# A two-helix minibinder on a Crp/Fnr family regulator

The surface covered by the binder lay mostly along a helical stretch of the target, a cyanobacterial transcriptional regulator of the Crp/Fnr family, and extended onto a nearby loop and strand. A 66-residue minibinder rested two helices against it.

Target sequence: MMSAEQNPFPTQPLSFTKQARFIQGQHLPIWQNWAWLIETGVVKTYTWNEQGNTIILGYWGKGELVGQALSVVSPYQVECCTPVEAQQVPATLWSSWGECLSQRCQQSEELLFIHRCEPLQERLRLFLFWLARKFGQPVKEGWKICFKLTHQELADAIGSSRVTVTRLLRKLEQQGIIKRFGRNCIVVKE

Starting binder sequence: SLEDLSIEELEKLLLEASNEYQKALYDYVINSSDDDEDGKPRYPKYISEKERFEEVFEVWRRRRRQ

Folding the sequences together gives this model.
Amino acid sequence: MMSAEQNPFPTQPLSFTKQARFIQGQHLPIWQNWAWLIETGVVKTYTWNEQGNTIILGYWGKGELVGQALSVVSPYQVECCTPVEAQQVPATLWSSWGECLSQRCQQSEELLFIHRCEPLQERLRLFLFWLARKFGQPVKEGWKICFKLTHQELADAIGSSRVTVTRLLRKLEQQGIIKRFGRNCIVVKE
Amino acid sequence: SLEDLSIEELEKLLLEASNEYQKALYDYVINSSDDDEDGKPRYPKYISEKERFEEVFEVWRRRRRQ
């Protein structure tokens, strides 16, 4: 349990803003007792280890909360995978708080099972399928993941290198499991 | 008992239970052994925390519907 002396984040915003817009790649500011309710778009939450390796904590969309109050790890960051609209809320006053906590726990368990999968090709396949289930939009070829994923972002998510992910994506496409459109747009066919 | 808690007390307990469950999940990931020291399959160490969270969550959800 973190003590107040060990918490790296301020306890409240310097200025209260009920609604904010963020561009892809932007980080949401973090406060101890405040959260962001995602209204549109997708964010990822992550930490890093002492070696500087990124560890993904989750992906969150419309109706979900993110913030330090919902995390047991430090450091903690929230980054936009798409353009995002979000609303600041006090962490303990959101009327769907229990559902948000339940959703957080469920996602953590699901991502745990994916992280235990070997080999890396299967882990990548399961992760892409997981993203398609949560964020996919139906298209002619299958389920389009609603945001673009660089090879480096996928590498961070599955604990691999950018080069390895590039090879594995090509293999999955050759096998007909995914289809790629333009730069970094992925459709999961299963 | 959980039924005797105010809604504010129940929500605090729910957050605490959620945090203990999350901590147990992370500890389970870090501890990579799938078997105990005797070579038998290891019961996931987070299960008791999961069950506690689910118990509190169900009381909270039922109270909310009323």

All structures and binding outcomes here were estimated by computation, and none was measured. Each set of mutations was made in the working design, the best binder up to that point, and judged against it.

## The middle of the first helix

The first design changed serine 18 to valine, glutamine 22 to valine and tryptophan 60 to asparagine. Ser18 had hydrogen-bonded to target Arg104, Gln22 to target Ser108, and Trp60 had covered target Gly98 and Glu99. The predicted grip loosened greatly, and no reliable binding arrangement emerged. Valine cannot make those side-chain hydrogen bonds and asparagine offers little surface, so any of the mutations could have contributed.

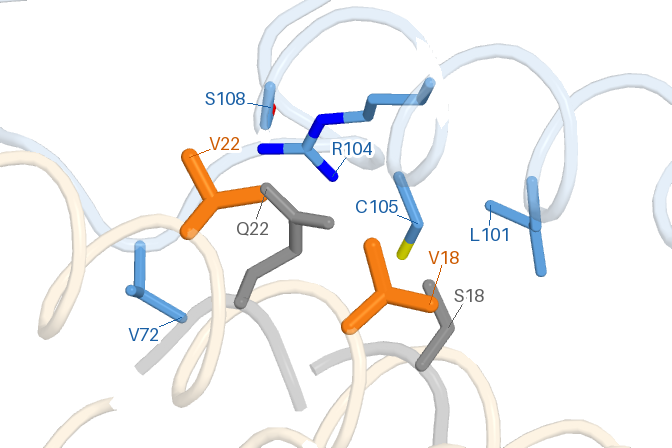
Glutamine 22 to valine and serine 18 to valine near target Val72, Arg104 and Ser108, with old side chains gray, new ones orange and target residues blue. Only one of the repeated predictions is pictured each time, with dashes for its possible hydrogen bonds; the description keeps to bonds found in a majority of the models.

Next came tyrosine 21 to histidine, glutamine 22 to asparagine and arginine 64 to valine. Tyr21 had met target Cys105 and Glu109, Gln22 had lain against target Val72 and Arg104, and Arg64 had grazed target Ser95 and Ser96. Carrying these mutations, the binder was predicted to bind worse than the working design. Its position became uncertain, leaving no contacts from which to identify a cause.

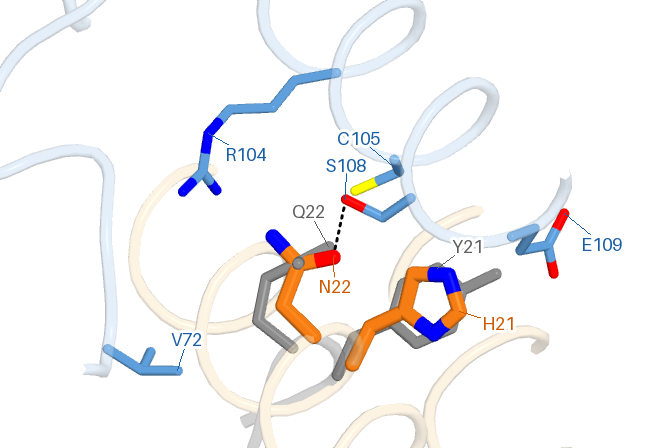
Glutamine 22 to asparagine and tyrosine 21 to histidine near target Arg104, Ser108 and Glu109.

## The aromatic contacts

Phenylalanine 57 to serine was paired with arginine 64 to histidine. Phe57, in the second helix, had spread over target Gly98, Glu99 and Ser102, while Arg64 was peripheral. With these substitutions, binding was expected to be worse, and the complex could not be modelled reliably. Glycine leaves a helix backbone exposed, and serine was probably too small to cover it as the ring had.

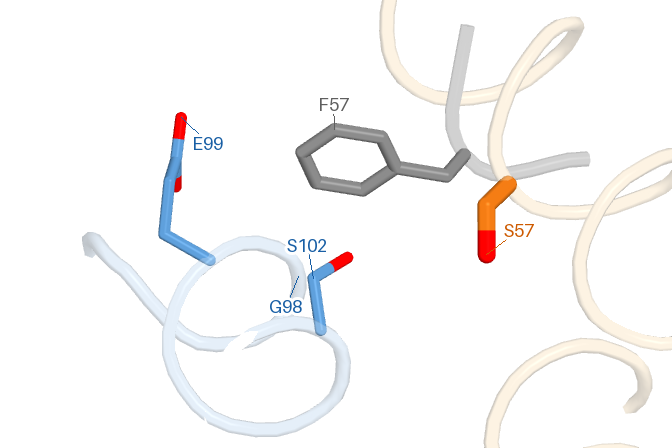
Phenylalanine 57 to serine beside target Gly98, Glu99 and Ser102.

Another design combined leucine 15 to tryptophan with phenylalanine 57 to leucine. Leu15 had nestled against target Trp97 and Leu101, near the patch under Phe57. Predicted binding was impaired, with no dependable placement. Tryptophan may have crowded its site, or leucine may have been a poor substitute for a flat ring.

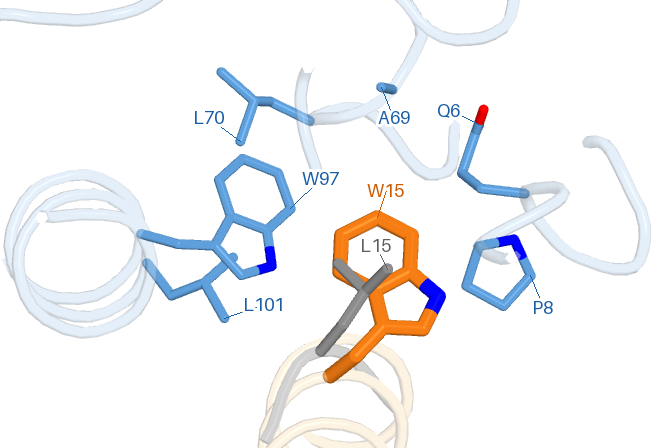
Leucine 15 to tryptophan near target Leu70, Trp97 and Leu101.

Glutamate 11 to glutamine and tyrosine 28 to phenylalanine followed. Glu11 had brushed target Thr92 and Trp97; Tyr28 had contacted target Leu112 and hydrogen-bonded to Arg116. The binder bearing both performed much like the working design in the prediction, and was not kept. Gln11 settled against Trp97, while Phe28 retained both neighbors but lost the hydrogen bond, suggesting that the ring mattered more than its hydroxyl.

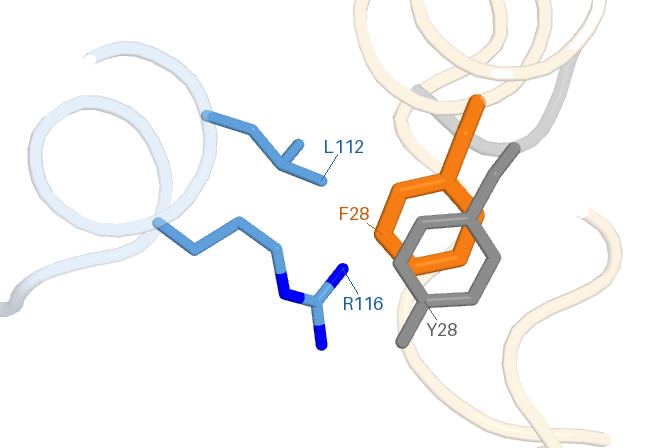
Tyrosine 28 to phenylalanine beside target Leu112 and Arg116.

## The face of the target helix

Leucine 14 to glutamine, glutamine 22 to glutamate and phenylalanine 53 to tyrosine were introduced together. Leu14 and Phe53 had shared target Leu101, with Phe53 also reaching Ser102 and Cys105; Gln22 had bonded to target Ser108. Relative to the working design, computed binding was severely impaired, and no convincing complex formed. All three mutations added polarity or charge, which is costly to bury without a partner.

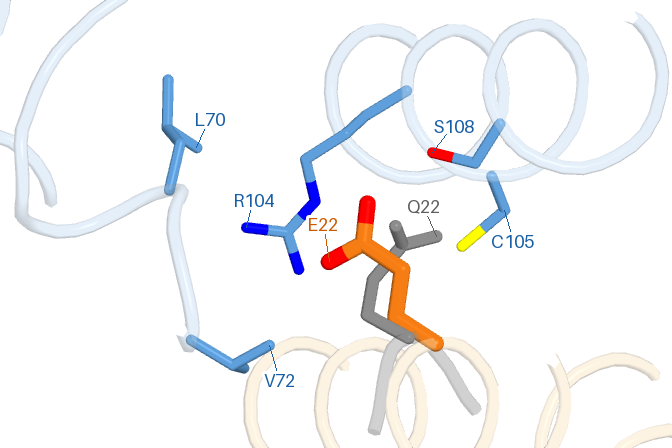
Glutamine 22 to glutamate, overlaid on the earlier design's pose, near target Val72, Arg104 and Ser108.

The next mutations were serine 18 to alanine, leucine 25 to proline and valine 29 to alanine. Along the first helix, the original residues had touched target Leu101 and Arg104, Ser108 and Glu109, and Leu112, respectively. The modelled grip loosened sharply, leaving the binder's placement unresolved. Proline lacks the backbone NH that a helix needs and was the likeliest cause, although both alanines also trimmed contacting side chains.

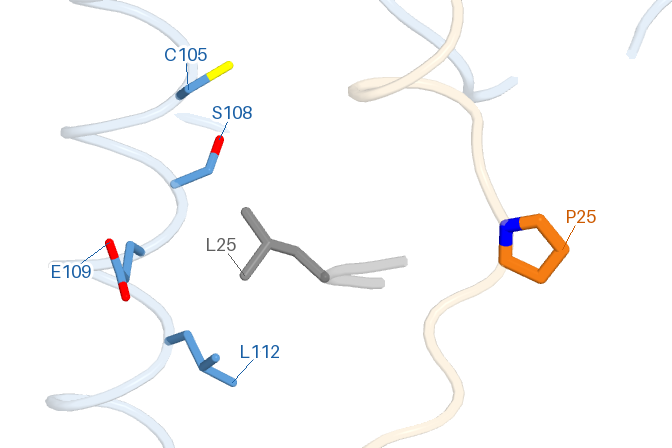
Leucine 25 to proline, overlaid on the earlier design's pose, near target Ser108, Glu109 and Leu112.

## Around target Leu101 and Glu109

Leucine 15 to phenylalanine accompanied lysine 50 to arginine. Leu15 had touched target Trp97 and Leu101, and Lys50 had formed a salt bridge with target Glu109. Carrying this pair, the binder was predicted to bind like the working design, which stayed in place. Phe15 kept Leu101 but lost Trp97, and Arg50 preserved the salt bridge. Each apparently did enough of its predecessor's job.

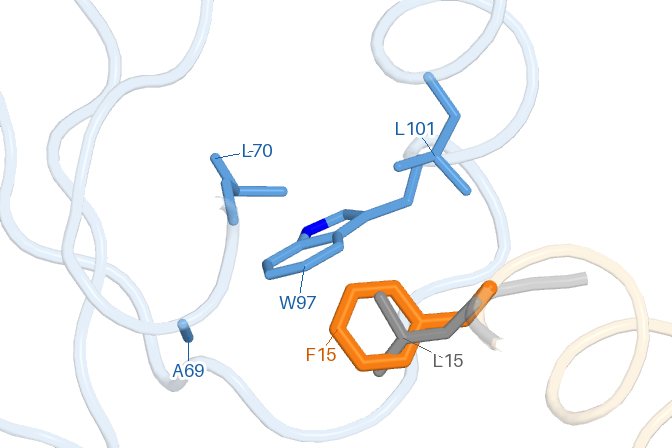
Leucine 15 to phenylalanine near target Leu70, Trp97 and Leu101.

A further design made asparagine 19 to lysine, lysine 50 to histidine and tryptophan 60 to tyrosine. Asn19 had met target Val72 and Arg104, Lys50 had paired with target Glu109, and Trp60 had lain over target Gly98 and Glu99. These changes were expected to make binding much worse, and they gave no trustworthy structure. The smaller ring at 60 or the histidine at 50 may have been responsible, but neither was tested alone.

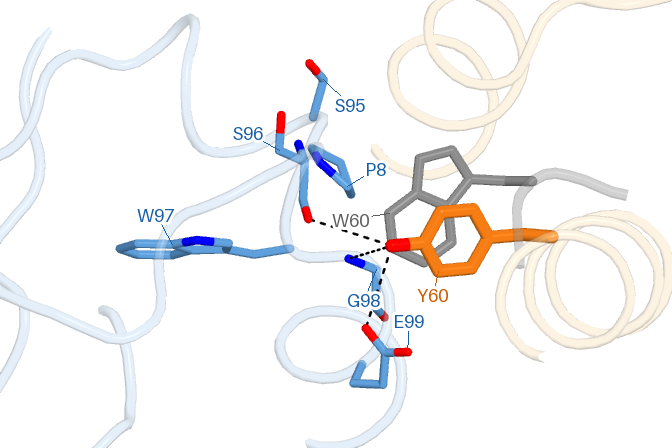
Tryptophan 60 to tyrosine near target Trp97, Gly98 and Glu99.

Leucine 15 to phenylalanine then returned with glutamine 22 to aspartate and lysine 50 to phenylalanine. The original residues had engaged target Leu101, Ser108 and Glu109, respectively. Computed binding was greatly impaired, without a well-defined complex. Phe15 had already been tolerated, and Asp22 was a plausible culprit, since the design with glutamate there had also fared badly.

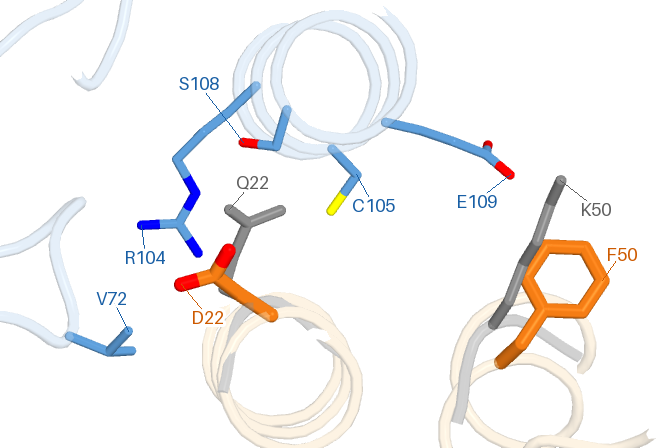
Glutamine 22 to aspartate and lysine 50 to phenylalanine, overlaid on the earlier design's pose, near target Arg104, Ser108 and Glu109.

## The rim and the central contacts

Lysine 23 to arginine and arginine 64 to glutamate altered residues that had only skimmed the target, at Val72 and at Ser95 and Ser96, respectively. The binder bearing them was predicted to perform about like the working design and was set aside. Arg23 rested on Val72, while Glu64 made no lasting contact. The tolerated charge reversal suggested that the arginine at 64 contributed little.

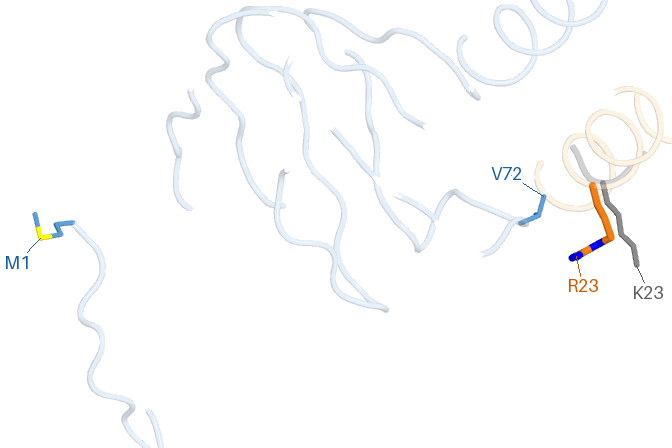
Lysine 23 to arginine near target Met1 and Val72.

Leucine 14 to isoleucine, aspartate 34 to glutamate and phenylalanine 53 to leucine came next. Leu14 and Phe53 had both pressed on target Leu101; Asp34, in the binder's loop, had no steady partner. Compared with the working design, predicted binding was heavily impaired and the orientation uncertain. Both interface replacements were hydrophobic, so shape probably mattered here as well as greasiness.

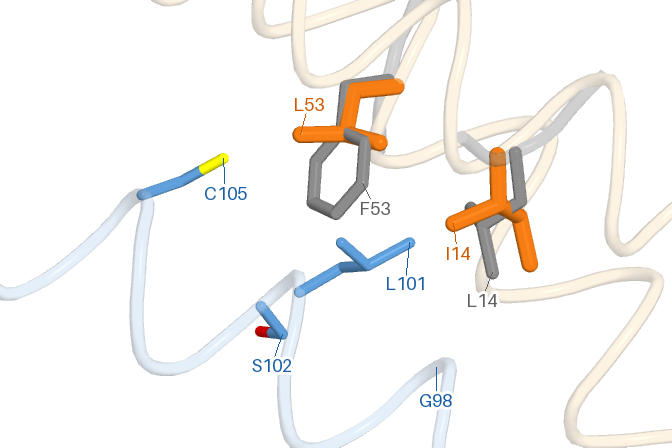
Phenylalanine 53 to leucine and leucine 14 to isoleucine, overlaid on the earlier design's pose, near target Leu101 and Cys105.

## The ends of the helices

Valine 29 to tryptophan was combined with lysine 50 to histidine and arginine 64 to asparagine. Val29 had touched target Leu112, Lys50 had bridged to target Glu109, and Arg64 lay at the margin. The computed grip loosened drastically, and no placement was credible. Tryptophan may have been too bulky, though His50 had now appeared in two poorly predicted designs.

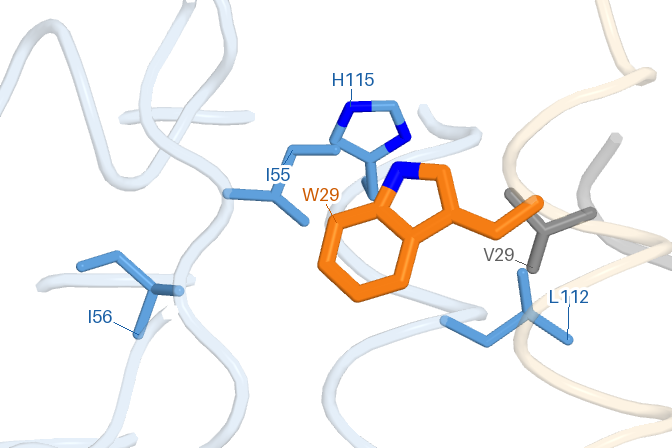
Valine 29 to tryptophan near target Ile55, Leu112 and His115.

Tryptophan 60 to serine and arginine 64 to histidine changed the end of the second helix, which had covered target Gly98 and Glu99 and grazed Ser95 and Ser96. Carrying both, the binder was predicted to bind far worse, with no settled position. Because Arg64 had seemed dispensable, loss of the broad indole ring was the more likely explanation.

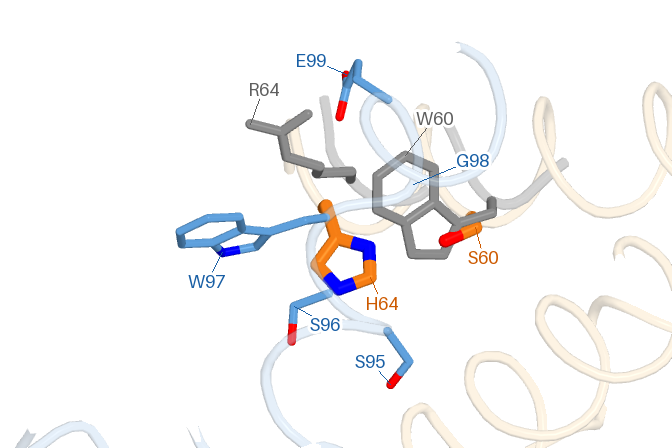
Tryptophan 60 to serine and arginine 64 to histidine beside target Ser95 to Glu99.

The following design made glutamate 11 to glycine and isoleucine 47 to lysine. Glu11 had lightly touched target Thr92 and Trp97, and Ile47 had no persistent target contact. With these mutations the binder was expected to bind better, and it became the working design. Gly11 only brushed target Ser95, and Lys47 remained unengaged. Farther away, binder Val29 gained target Phe113 and a backbone hydrogen bond to Arg116, and binder Ile30 met target Leu112. The binder may have shifted slightly, but the mutated residues' own contacts did not explain the gain.

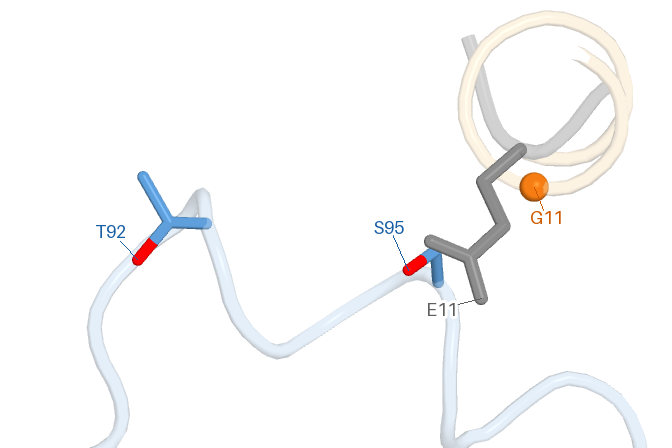
Glutamate 11 to glycine near target Thr92 and Ser95.

## From target Val72 to Glu109

Onto this background went asparagine 19 to lysine, tyrosine 21 to histidine and lysine 50 to phenylalanine. Asn19 had hydrogen-bonded to target Arg104, while Tyr21 and Lys50 had both engaged target Glu109. Predicted binding improved, and all three were carried forward.

Lys19 reached target Leu70, Val72 and the backbone of Ala69. His21 kept the hydrogen bond to Glu109, and Phe50 traded the salt bridge for packing on target Cys105. Binder Gln22 gained hydrogen bonds to the backbone of target Leu70 and Val72, although Val29 lost its recent contacts. Each mutation had appeared earlier in a weaker design, so its value probably depended on its companions.

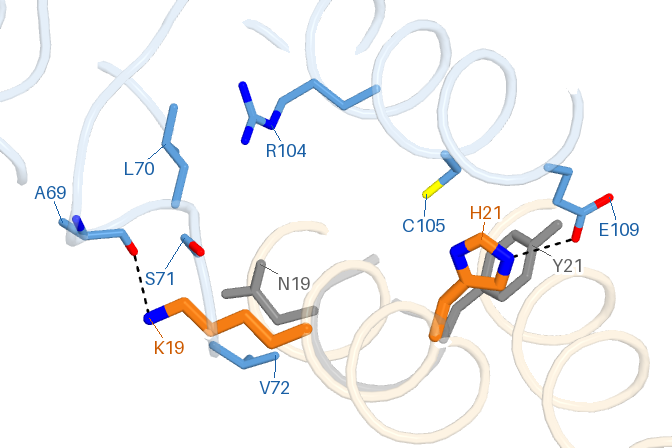
Asparagine 19 to lysine and tyrosine 21 to histidine near target Ala69, Val72, Cys105 and Glu109.

Glutamine 22 to asparagine was then joined by lysine 23 to isoleucine and tyrosine 46 to valine. Gln22 had held those backbone bonds, Lys23 now lay on target Val72, and Tyr46 on target Glu109 and Leu112. The binder bearing these mutations outperformed the working design in the prediction and replaced it.

Asn22 kept the Leu70 bond and contacted target Ser71, while Ile23 offered Val72 a hydrophobic partner. Val46 largely withdrew from the target, binder Tyr43 met target Leu112 and Arg116, and binder Tyr28 hydrogen-bonded to Arg116. Lys19 lost its hold on Ala69 and Leu70. The smaller valine may have made room for Tyr43, though no single mutation could be credited.

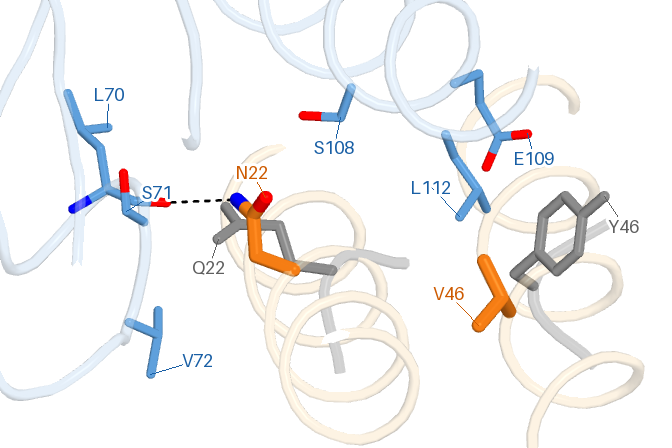
Glutamine 22 to asparagine and tyrosine 46 to valine near target Leu70, Ser71, Glu109 and Leu112.

## What the target asked of a binder

That last design was the best overall, with a confidently modelled interface and far better predicted binding than the start.

Final binder sequence: SLEDLSIEELGKLLLEASKEHNIALYDYVINSSDDDEDGKPRYPKVKSEFERFEEVFEVWRRRRRQ

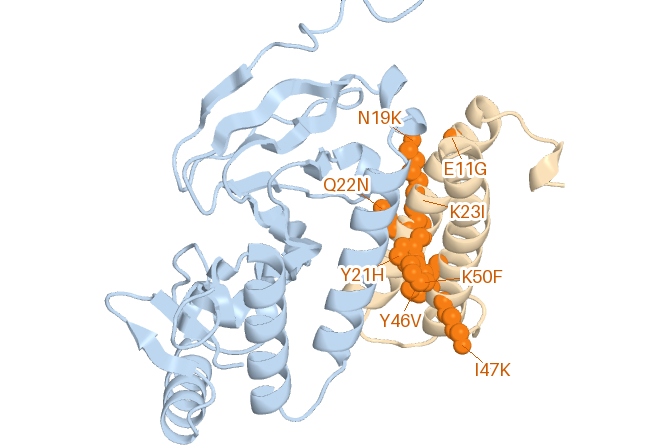
The final complex, with the target pale blue, the binder pale orange and side chains that differ from the start as orange spheres.

The predictions favored hydrophobic coverage of the target helix: binder Leu14 and Leu15 on Leu101, binder Phe53, Phe57 and Trp60 across Gly98 to Cys105, and binder Leu25, Tyr28 and Tyr43 around Leu112. Every design that replaced Leu14, Phe53, Phe57 or Trp60 was predicted to bind worse, though always with other mutations present.

Beside target Val72, they favored a neutral amide at binder position 22 for backbone hydrogen bonding, flanked by Lys19 and Ile23. Target Glu109 was served by a hydrogen bond from binder His21, and with that partner present, phenylalanine at 50 could replace the salt bridge. They disfavored designs with acidic residues or valine at 22, proline within the first helix, histidine at 50, or smaller side chains in place of the second helix's rings at 53, 57 and 60.